Antibody Fv variants against a Flavobacterium HTH-like domain-containing protein

The target is an HTH-like domain-containing protein from Flavobacterium: MSIAELGVILSDMYNNSPKEDAALMIRLFGIRYAAEIKKDNYSNEEIMKASGISNLYLNELSKGLKLSEYVSPKQL

The starting Fv, with its heavy chain (HC) and light chain (LC) each numbered sequentially: VH: QVQLQQSGPRLVRPSQTLSLTCAISGDSINTLRHLWSWIRQSPSRGLEWLGRTLSYPTIRNDYAVSVKSRITVNPDTSRNQFTLQLNSVTPEDTALYYCARYDNQVDKFDIWGQGTLVTVSS VL: QSALTQPASVSGSPGQSITISCTGTSSEVKDLEGVSWYQQHPDKAPKVLLYEVSKRASGVSSRFSGSKSGNTASLTISGLQAEDQADYHCSSLLDKKHVVFGGGTKLTVL

The predicted pose of the binder on its target:
Amino acid sequence: MSIAELGVILSDMYNNSPKEDAALMIRLFGIRYAAEIKKDNYSNEEIMKASGISNLYLNELSKGLKLSEYVSPKQL
Amino acid sequence: QVQLQQSGPRLVRPSQTLSLTCAISGDSINTLRHLWSWIRQSPSRGLEWLGRTLSYPTIRNDYAVSVKSRITVNPDTSRNQFTLQLNSVTPEDTALYYCARYDNQVDKFDIWGQGTLVTVSS
Amino acid sequence: QSALTQPASVSGSPGQSITISCTGTSSEVKDLEGVSWYQQHPDKAPKVLLYEVSKRASGVSSRFSGSKSGNTASLTISGLQAEDQADYHCSSLLDKKHVVFGGGTKLTVL
Repeated sequence: MSIAELGVILSDMYNNSPKEDAALMIRLFGIRYAAEIKKDNYSNEEIMKASGISNLYLNELSKGLKLSEYVSPKQL
Repeated sequence: QVQLQQSGPRLVRPSQTLSLTCAISGDSINTLRHLWSWIRQSPSRGLEWLGRTLSYPTIRNDYAVSVKSRITVNPDTSRNQFTLQLNSVTPEDTALYYCARYDNQVDKFDIWGQGTLVTVSS
Repeated sequence: QSALTQPASVSGSPGQSITISCTGTSSEVKDLEGVSWYQQHPDKAPKVLLYEVSKRASGVSSRFSGSKSGNTASLTISGLQAEDQADYHCSSLLDKKHVVFGGGTKLTVL
């Protein structure tokens, strides 16, 4: 999965959520796609750039990647 | 160069709908990075962010709470433009209206339209 | 009412430095995320000066600098010139998806 494809998915999860949940969706993305991100050694900055989301929320992606070491996402 | 050109009526009667158009040249409305925004300015309220649209890959809009029940921002990808509709206007909606491009990555309004003074009056 | 407070006016003489403050007044803007500053001359649209607190937009003089401490961001104009006479607006993210502007500051160059 390319950085561009990951960027679109992240943008959709963030922008389609309620305002209260928007930052949490970035963490959830990091949990769900951690294997794809780590497999190709993508930088968090490049994924955030591809998503168009503010750099202020870069830490939320980092938190999601860290949480993926401890939790598994539920099936949708 | 990127330019935003505004158009629309300058006089609107109370209870009617204010409609403005912002045409984009030198850039595409279809982007993940840029949000296409409406901002108004009055002596009593200063600059007031009204709302925005992100048109790609699907339409996603956010509006200020103060106008959320009355506002619609519509992208038109075929004409590379976006519109503001503000329903049920009152004299308090008299203002100088701007469209603006917001760079969502670094959080700035980097391109502004020329402004349209809209008067709401009987 | 604005969640960002600016002084209504400031003044200075040519060559001096002046500072305009922008203070978050609610919990939603207390940390002042994504602060940017805009200059507006009479009958003109605003023009971005600074973004991300302190980064200058393309073509903006190094006389314009920005900083943040606590819940207050500051715009400093050094070497004040007559053409700096304008209105100055700050903005910040209100939440993850909304932007708010300060009330604006009129700078007079005496």

All structures and effects on binding here are computed, so they are plausible estimates rather than measurements.

Step 1 is HC L54->N + HC Y56->R + HC Q105->N. Due to these changes, the predicted interaction is badly undermined. In CDR-H3, HC Q105 hydrogen-bonds to target N55 and the backbone of target M48 and I53, while the two CDR-H2 residues make little or no contact. Asparagine may be too short to reach those partners, though the variant has no reliable pose in which to check.

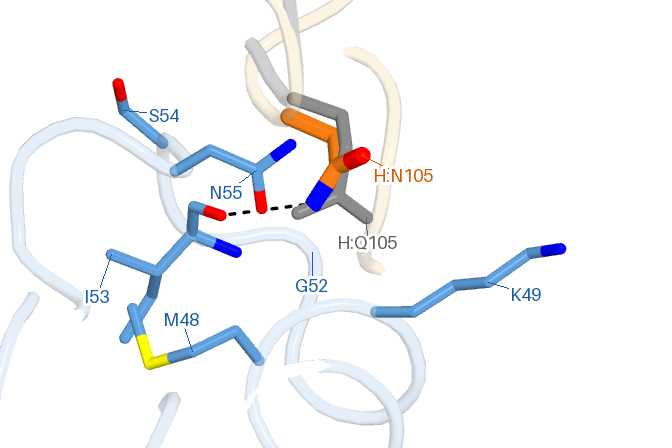
HC Q105->N, with the old side chain gray, the new one orange, and target residues including M48, I53 and N55 blue. These views use one predicted model apiece and draw its polar contacts as dashes; the text follows the consensus of the predictions, so the two can differ.

In step 2, the predicted affinity conferred by HC R60->M + HC N104->L + LC H98->W falls far below the start's. HC R60 forms a salt bridge with target D12, HC N104 hydrogen-bonds to the target G52 backbone, and LC H98 only grazes target K19. Methionine and leucine cannot supply those polar interactions, but the variant cannot be placed with confidence and no single change can be blamed.

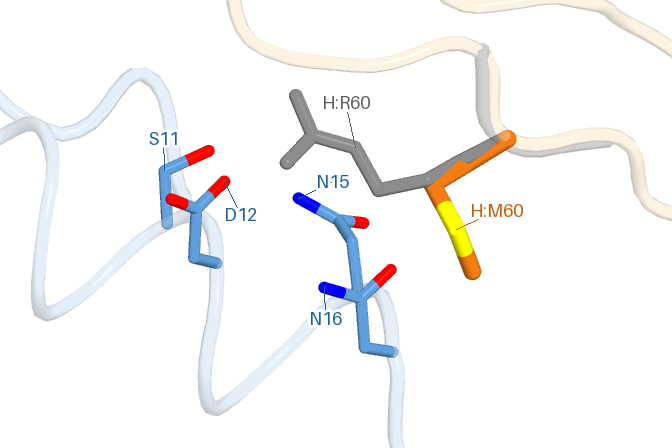
HC R60->M, overlaid on the earlier pose near target D12, N15 and N16.

Step 3, HC R33->Y + HC Q105->L + HC D107->I, is computed to be strongly unfavorable. Hydrophobic residues replace both the HC Q105 amide and the HC D107 carboxylate that hydrogen-bonds to target S54, and no convincing complex emerges. HC R33 only brushes target G52, so the loss of polar groups from CDR-H3 is the easier explanation, although the tyrosine may contribute.

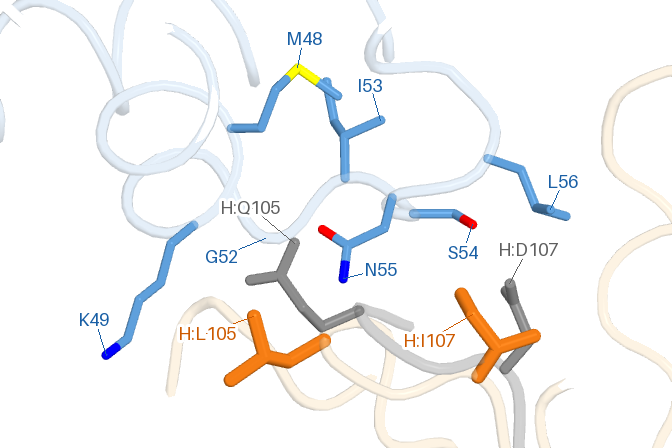
HC Q105->L + HC D107->I, overlaid on the earlier pose near target M48, S54 and N55.

Swapped into the starting design in step 4, HC R60->T + LC K96->H greatly boosts predicted binding, and both changes are carried forward. In CDR-L3, LC H96 keeps the lysine's packing against target Y14, A22 and Y57, adds target K19, and hydrogen-bonds to target S17 and the Y14 backbone. HC T60 gives up the salt bridge to target D12 and only skims target N15 and N16. That bridge appears dispensable, and a ring that both packs and hydrogen-bonds may suit the LC site, but the two effects are not separated.

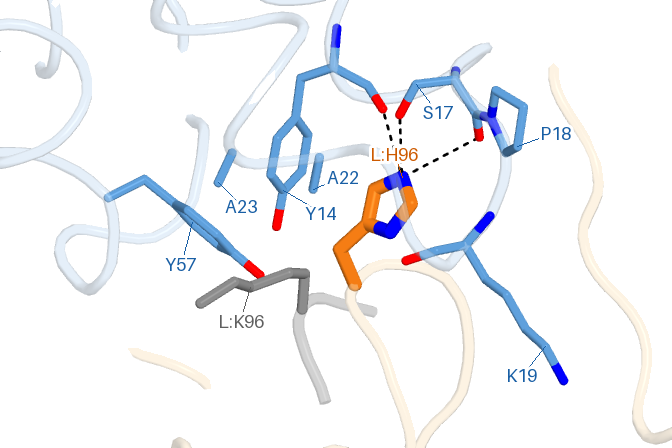
LC K96->H among target Y14, S17, K19, A22 and Y57.

In step 5, where HC T60->V + HC N104->Y + HC D107->P is made, modelled affinity drops steeply against the step 4 design. The Fv docks differently: HC Y104 lies across target E45, M48, K49 and I53 through N55, and HC V60 meets target A50. HC P107 rests on target L56, without the aspartate's bond to target S54. The tyrosine's broad footprint apparently does not make up for the original arrangement.

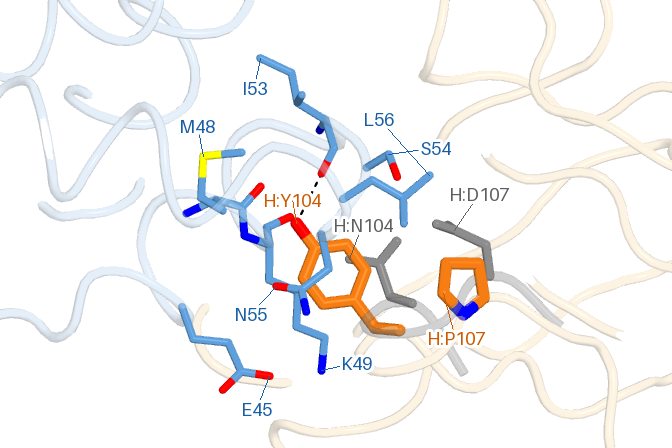
HC N104->Y + HC D107->P near target M48, K49 and L56, with the old binder overlaid on the new pose.

In step 6, the HC R33->Y + HC T60->S variant is predicted to be severely impaired in binding. Both original residues sit at the fringe, HC R33 by target G52 and HC T60 by target N15 and N16, yet the variant finds no dependable pose. The contacts do not explain this.

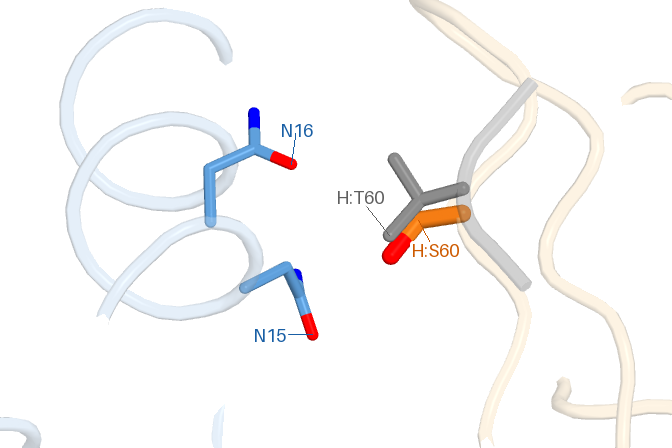
HC T60->S beside target N15 and N16.

Step 7 is HC N104->Q + LC L93->P + LC K97->R. Due to these changes, the modelled interaction is reinforced, and this becomes the best design so far. HC Q104 keeps the main-chain bond to target S54 and lies against target G52 and I53. LC R97 retains the bond to the target S17 backbone, adds one to that of Y14, and contacts target Y14, N15 and A22. LC P93, like the leucine, hardly reaches target L56. The longer polar side chains may fit more closely, and a new bond from HC R52 to target N15 may also help.

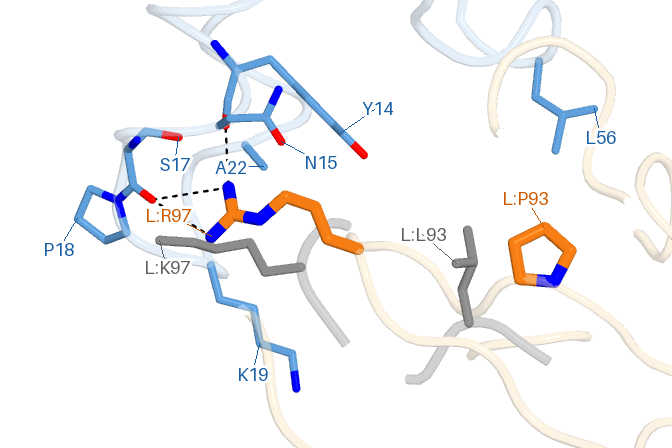
LC K97->R + LC L93->P with target Y14, N15, S17 and L56.

In step 8, the expected affinity conferred by HC L54->S + HC T60->R + HC Q104->N trails that of the step 7 design. HC S54 loses the leucine's contact with target N15, and HC N104 bonds to the target G52 backbone but lacks the glutamine's packing. HC R60 touches target N15 without regaining its salt bridge. Reduced packing is a plausible cause.

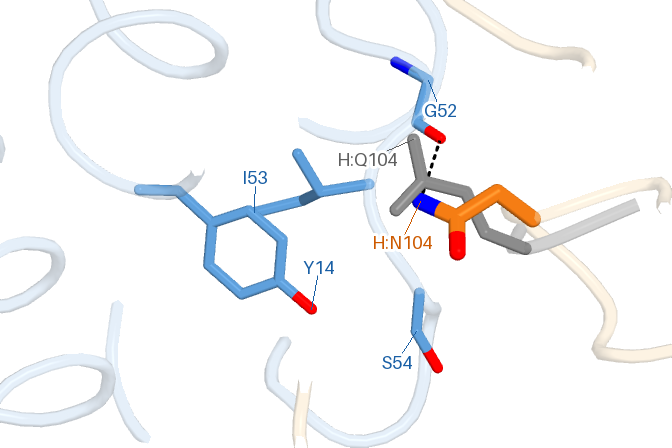
HC Q104->N beside target G52, I53 and S54.

Step 9, LC H96->M + LC R97->K, is predicted to be favorable, and both changes are kept. By now LC H96 has shifted toward target K19 and E20. Methionine instead settles against target Y14, A22, A23 and Y57, an aromatic and aliphatic patch that should suit a flexible nonpolar side chain. The restored LC K97 hydrogen-bonds to the backbone of target Y14, N15 and S17, where carbonyls at a helix end would welcome a positive charge. Elsewhere, LC D95 gains a salt bridge to target K19, and HC P57 and T58 engage target D12.

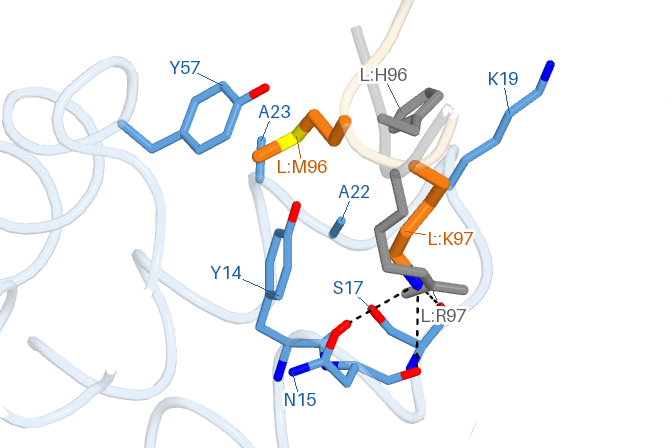
LC H96->M + LC R97->K among target Y14, S17, A22, A23 and Y57.

Swapped into the best design so far in step 10, HC Q104->F + LC E33->D sharply impairs predicted binding. HC Q104 at this point hydrogen-bonds to the target G52 backbone as well as packing there, whereas LC E33 is marginal to target L56. Phenylalanine cannot make that bond and may be too bulky, though there is no trustworthy pose to show it.

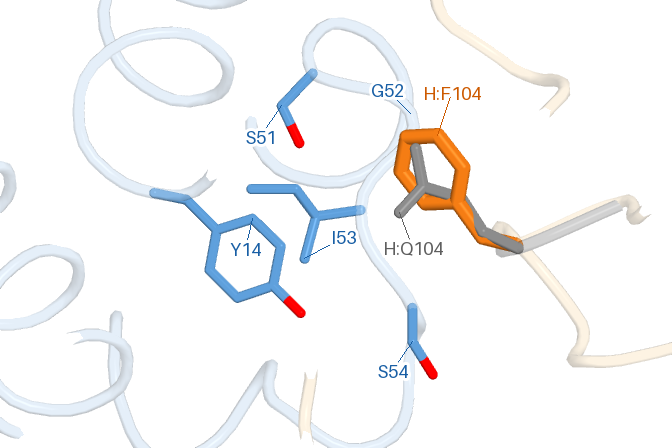
HC Q104->F, overlaid on the earlier pose near target G52, I53 and S54.

In step 11, where HC R33->N + HC L54->T is made, computed affinity slips. HC N33 makes firmer contact with target G52 than the arginine does, but HC T54 no longer reaches target N15, and HC R52 loses its bond to that residue. As in step 8, a smaller side chain at HC 54 seems to leave target N15 less well held.

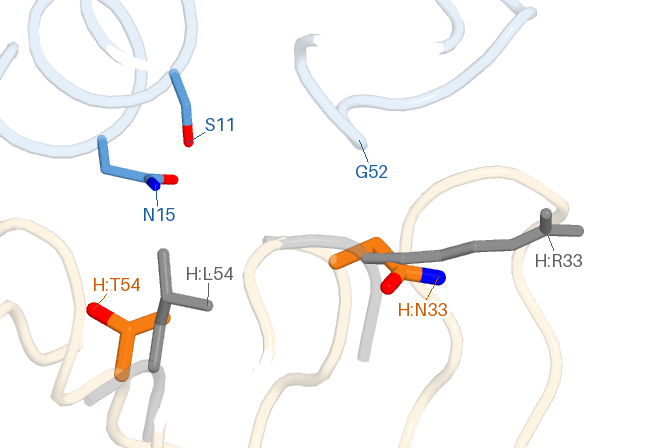
HC R33->N + HC L54->T with target S11, N15 and G52.

In step 12, the HC L32->T + HC T58->K variant is heavily impaired in modelled binding. In CDR-H1, HC T32 trades the leucine's packing on target V8 and S51 for contact with target S11 and a bond to the S51 backbone. HC K58 turns a hydrogen bond with target D12 into a salt bridge, while HC R52 and Q104 lose hydrogen bonds. The new polar contacts probably do not repay those losses and the missing hydrophobic contact.

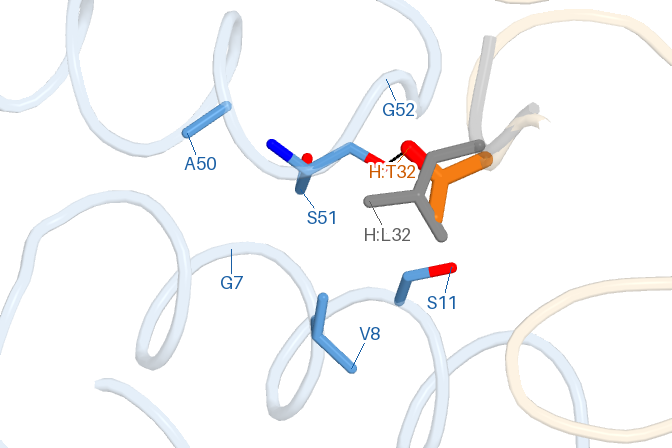
HC L32->T near target V8, S11 and S51.

Step 13 is HC T58->D + LC K97->S. Due to this pair, the predicted interaction is greatly weakened. Aspartate puts a negative charge where threonine bonds to target D12, and serine is likely too short for the lysine's bonds to the backbone of target Y14, N15 and S17. Either could explain why no well-defined complex is found.

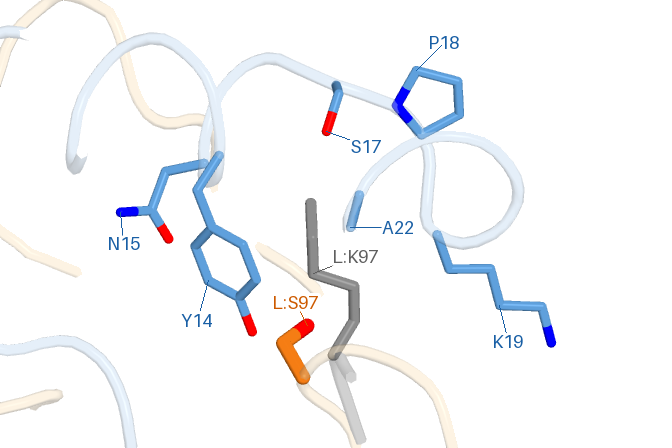
LC K97->S, overlaid on the earlier pose near target Y14, N15 and S17.

In step 14, the computed affinity conferred by HC L32->I + HC L54->Y is below that of the step 9 design. HC I32 still covers target V8 and S51 and adds S11, while HC Y54 keeps target N15 and hydrogen-bonds to target S11. The cost may lie with other residues, since HC R52 loses its bond to target N15, HC P57 its packing on target V8, and HC Q104 its packing on target I53.

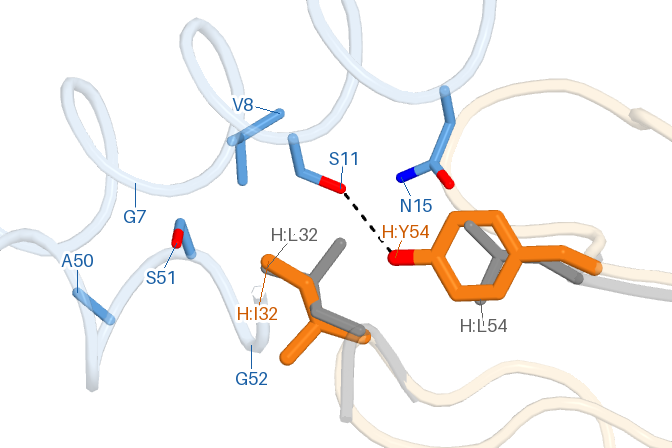
HC L32->I + HC L54->Y near target V8, S11, N15 and S51.

Step 15, HC R33->T + HC Y56->H + LC G34->E, is modelled as highly unfavorable. The original residues make only glancing contact with target G52, V8 and L56 respectively, and the variant's placement is uncertain. Replacing a glycine could disturb the loop, but the contacts offer no explanation.

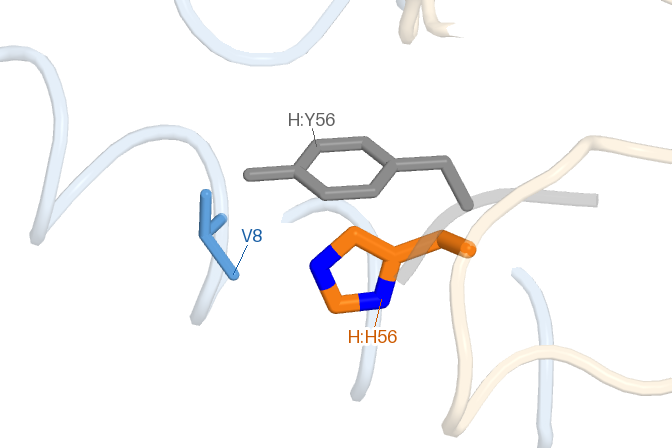
HC Y56->H beside target V8.

Swapped into the best design so far in step 16, LC E33->S + LC K97->S severely impairs expected binding. LC E33 scarcely meets target L56, whereas LC K97 bonds to the backbone of target Y14, N15 and S17. As in step 13, no clear pose remains, which points toward the shared loss of lysine without isolating it.

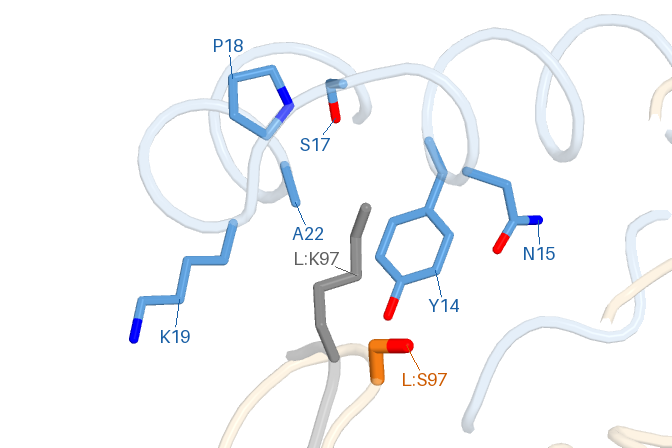
LC K97->S, overlaid on the earlier pose beside target Y14, N15, S17 and K19.

In step 17, where HC Q105->R + LC E33->R is made, predicted affinity plunges. HC Q105 here hydrogen-bonds to the backbone of target M48 and K49, while LC E33 remains peripheral. Arginine at HC 105 may be too long for the site and brings positive charge near target K49, although the variant's pose is too uncertain to confirm this.

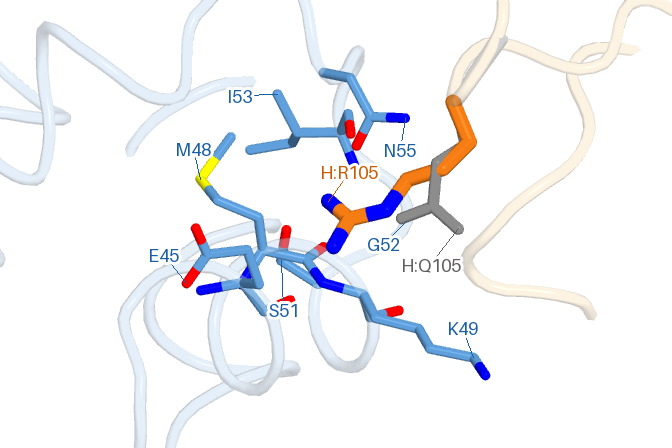
HC Q105->R, overlaid on the earlier pose near target M48, K49 and N55.

The best design overall is that of step 9, predicted to bind far better than the start and differing from it by HC R60->T + HC N104->Q + LC L93->P + LC K96->M: VH: QVQLQQSGPRLVRPSQTLSLTCAISGDSINTLRHLWSWIRQSPSRGLEWLGRTLSYPTITNDYAVSVKSRITVNPDTSRNQFTLQLNSVTPEDTALYYCARYDQQVDKFDIWGQGTLVTVSS VL: QSALTQPASVSGSPGQSITISCTGTSSEVKDLEGVSWYQQHPDKAPKVLLYEVSKRASGVSSRFSGSKSGNTASLTISGLQAEDQADYHCSSPLDMKHVVFGGGTKLTVL

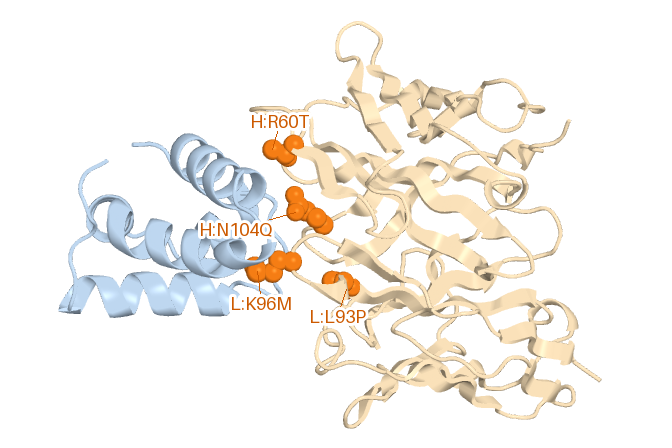
The whole final complex, with the target pale blue, the binder pale orange and the side chains that differ from the start as orange spheres.

The predictions favor a binder that satisfies the target's exposed backbone in two places. Along target M48 to N55, they favor glutamines at HC 104 and 105, with HC D107 bonding to target S54. At target Y14 to S17, they favor a long, positively charged side chain at LC 97, either lysine or arginine. Next to it, the preferred arrangement has methionine at LC 96 against target Y14, A22, A23 and Y57, and LC D95 paired with target K19. On the target helix running through V8, D12 and N15, they favor leucines at HC 32 and 54, supported by HC R52, P57, T58 and T60.

The predictions disfavor variants with hydrophobic replacements for the polar CDR-H3 residues, a shorter or charged residue at HC 105, serine at LC 97, small polar residues at HC 32 or 54, or either charge at HC 58. Every variant that replaces HC R33 or LC E33 also fares worse, despite their slight contacts. Because the changes always come in combination, each of these preferences is an inference, but added contacts at one position repeatedly fail to help when established ones are lost elsewhere.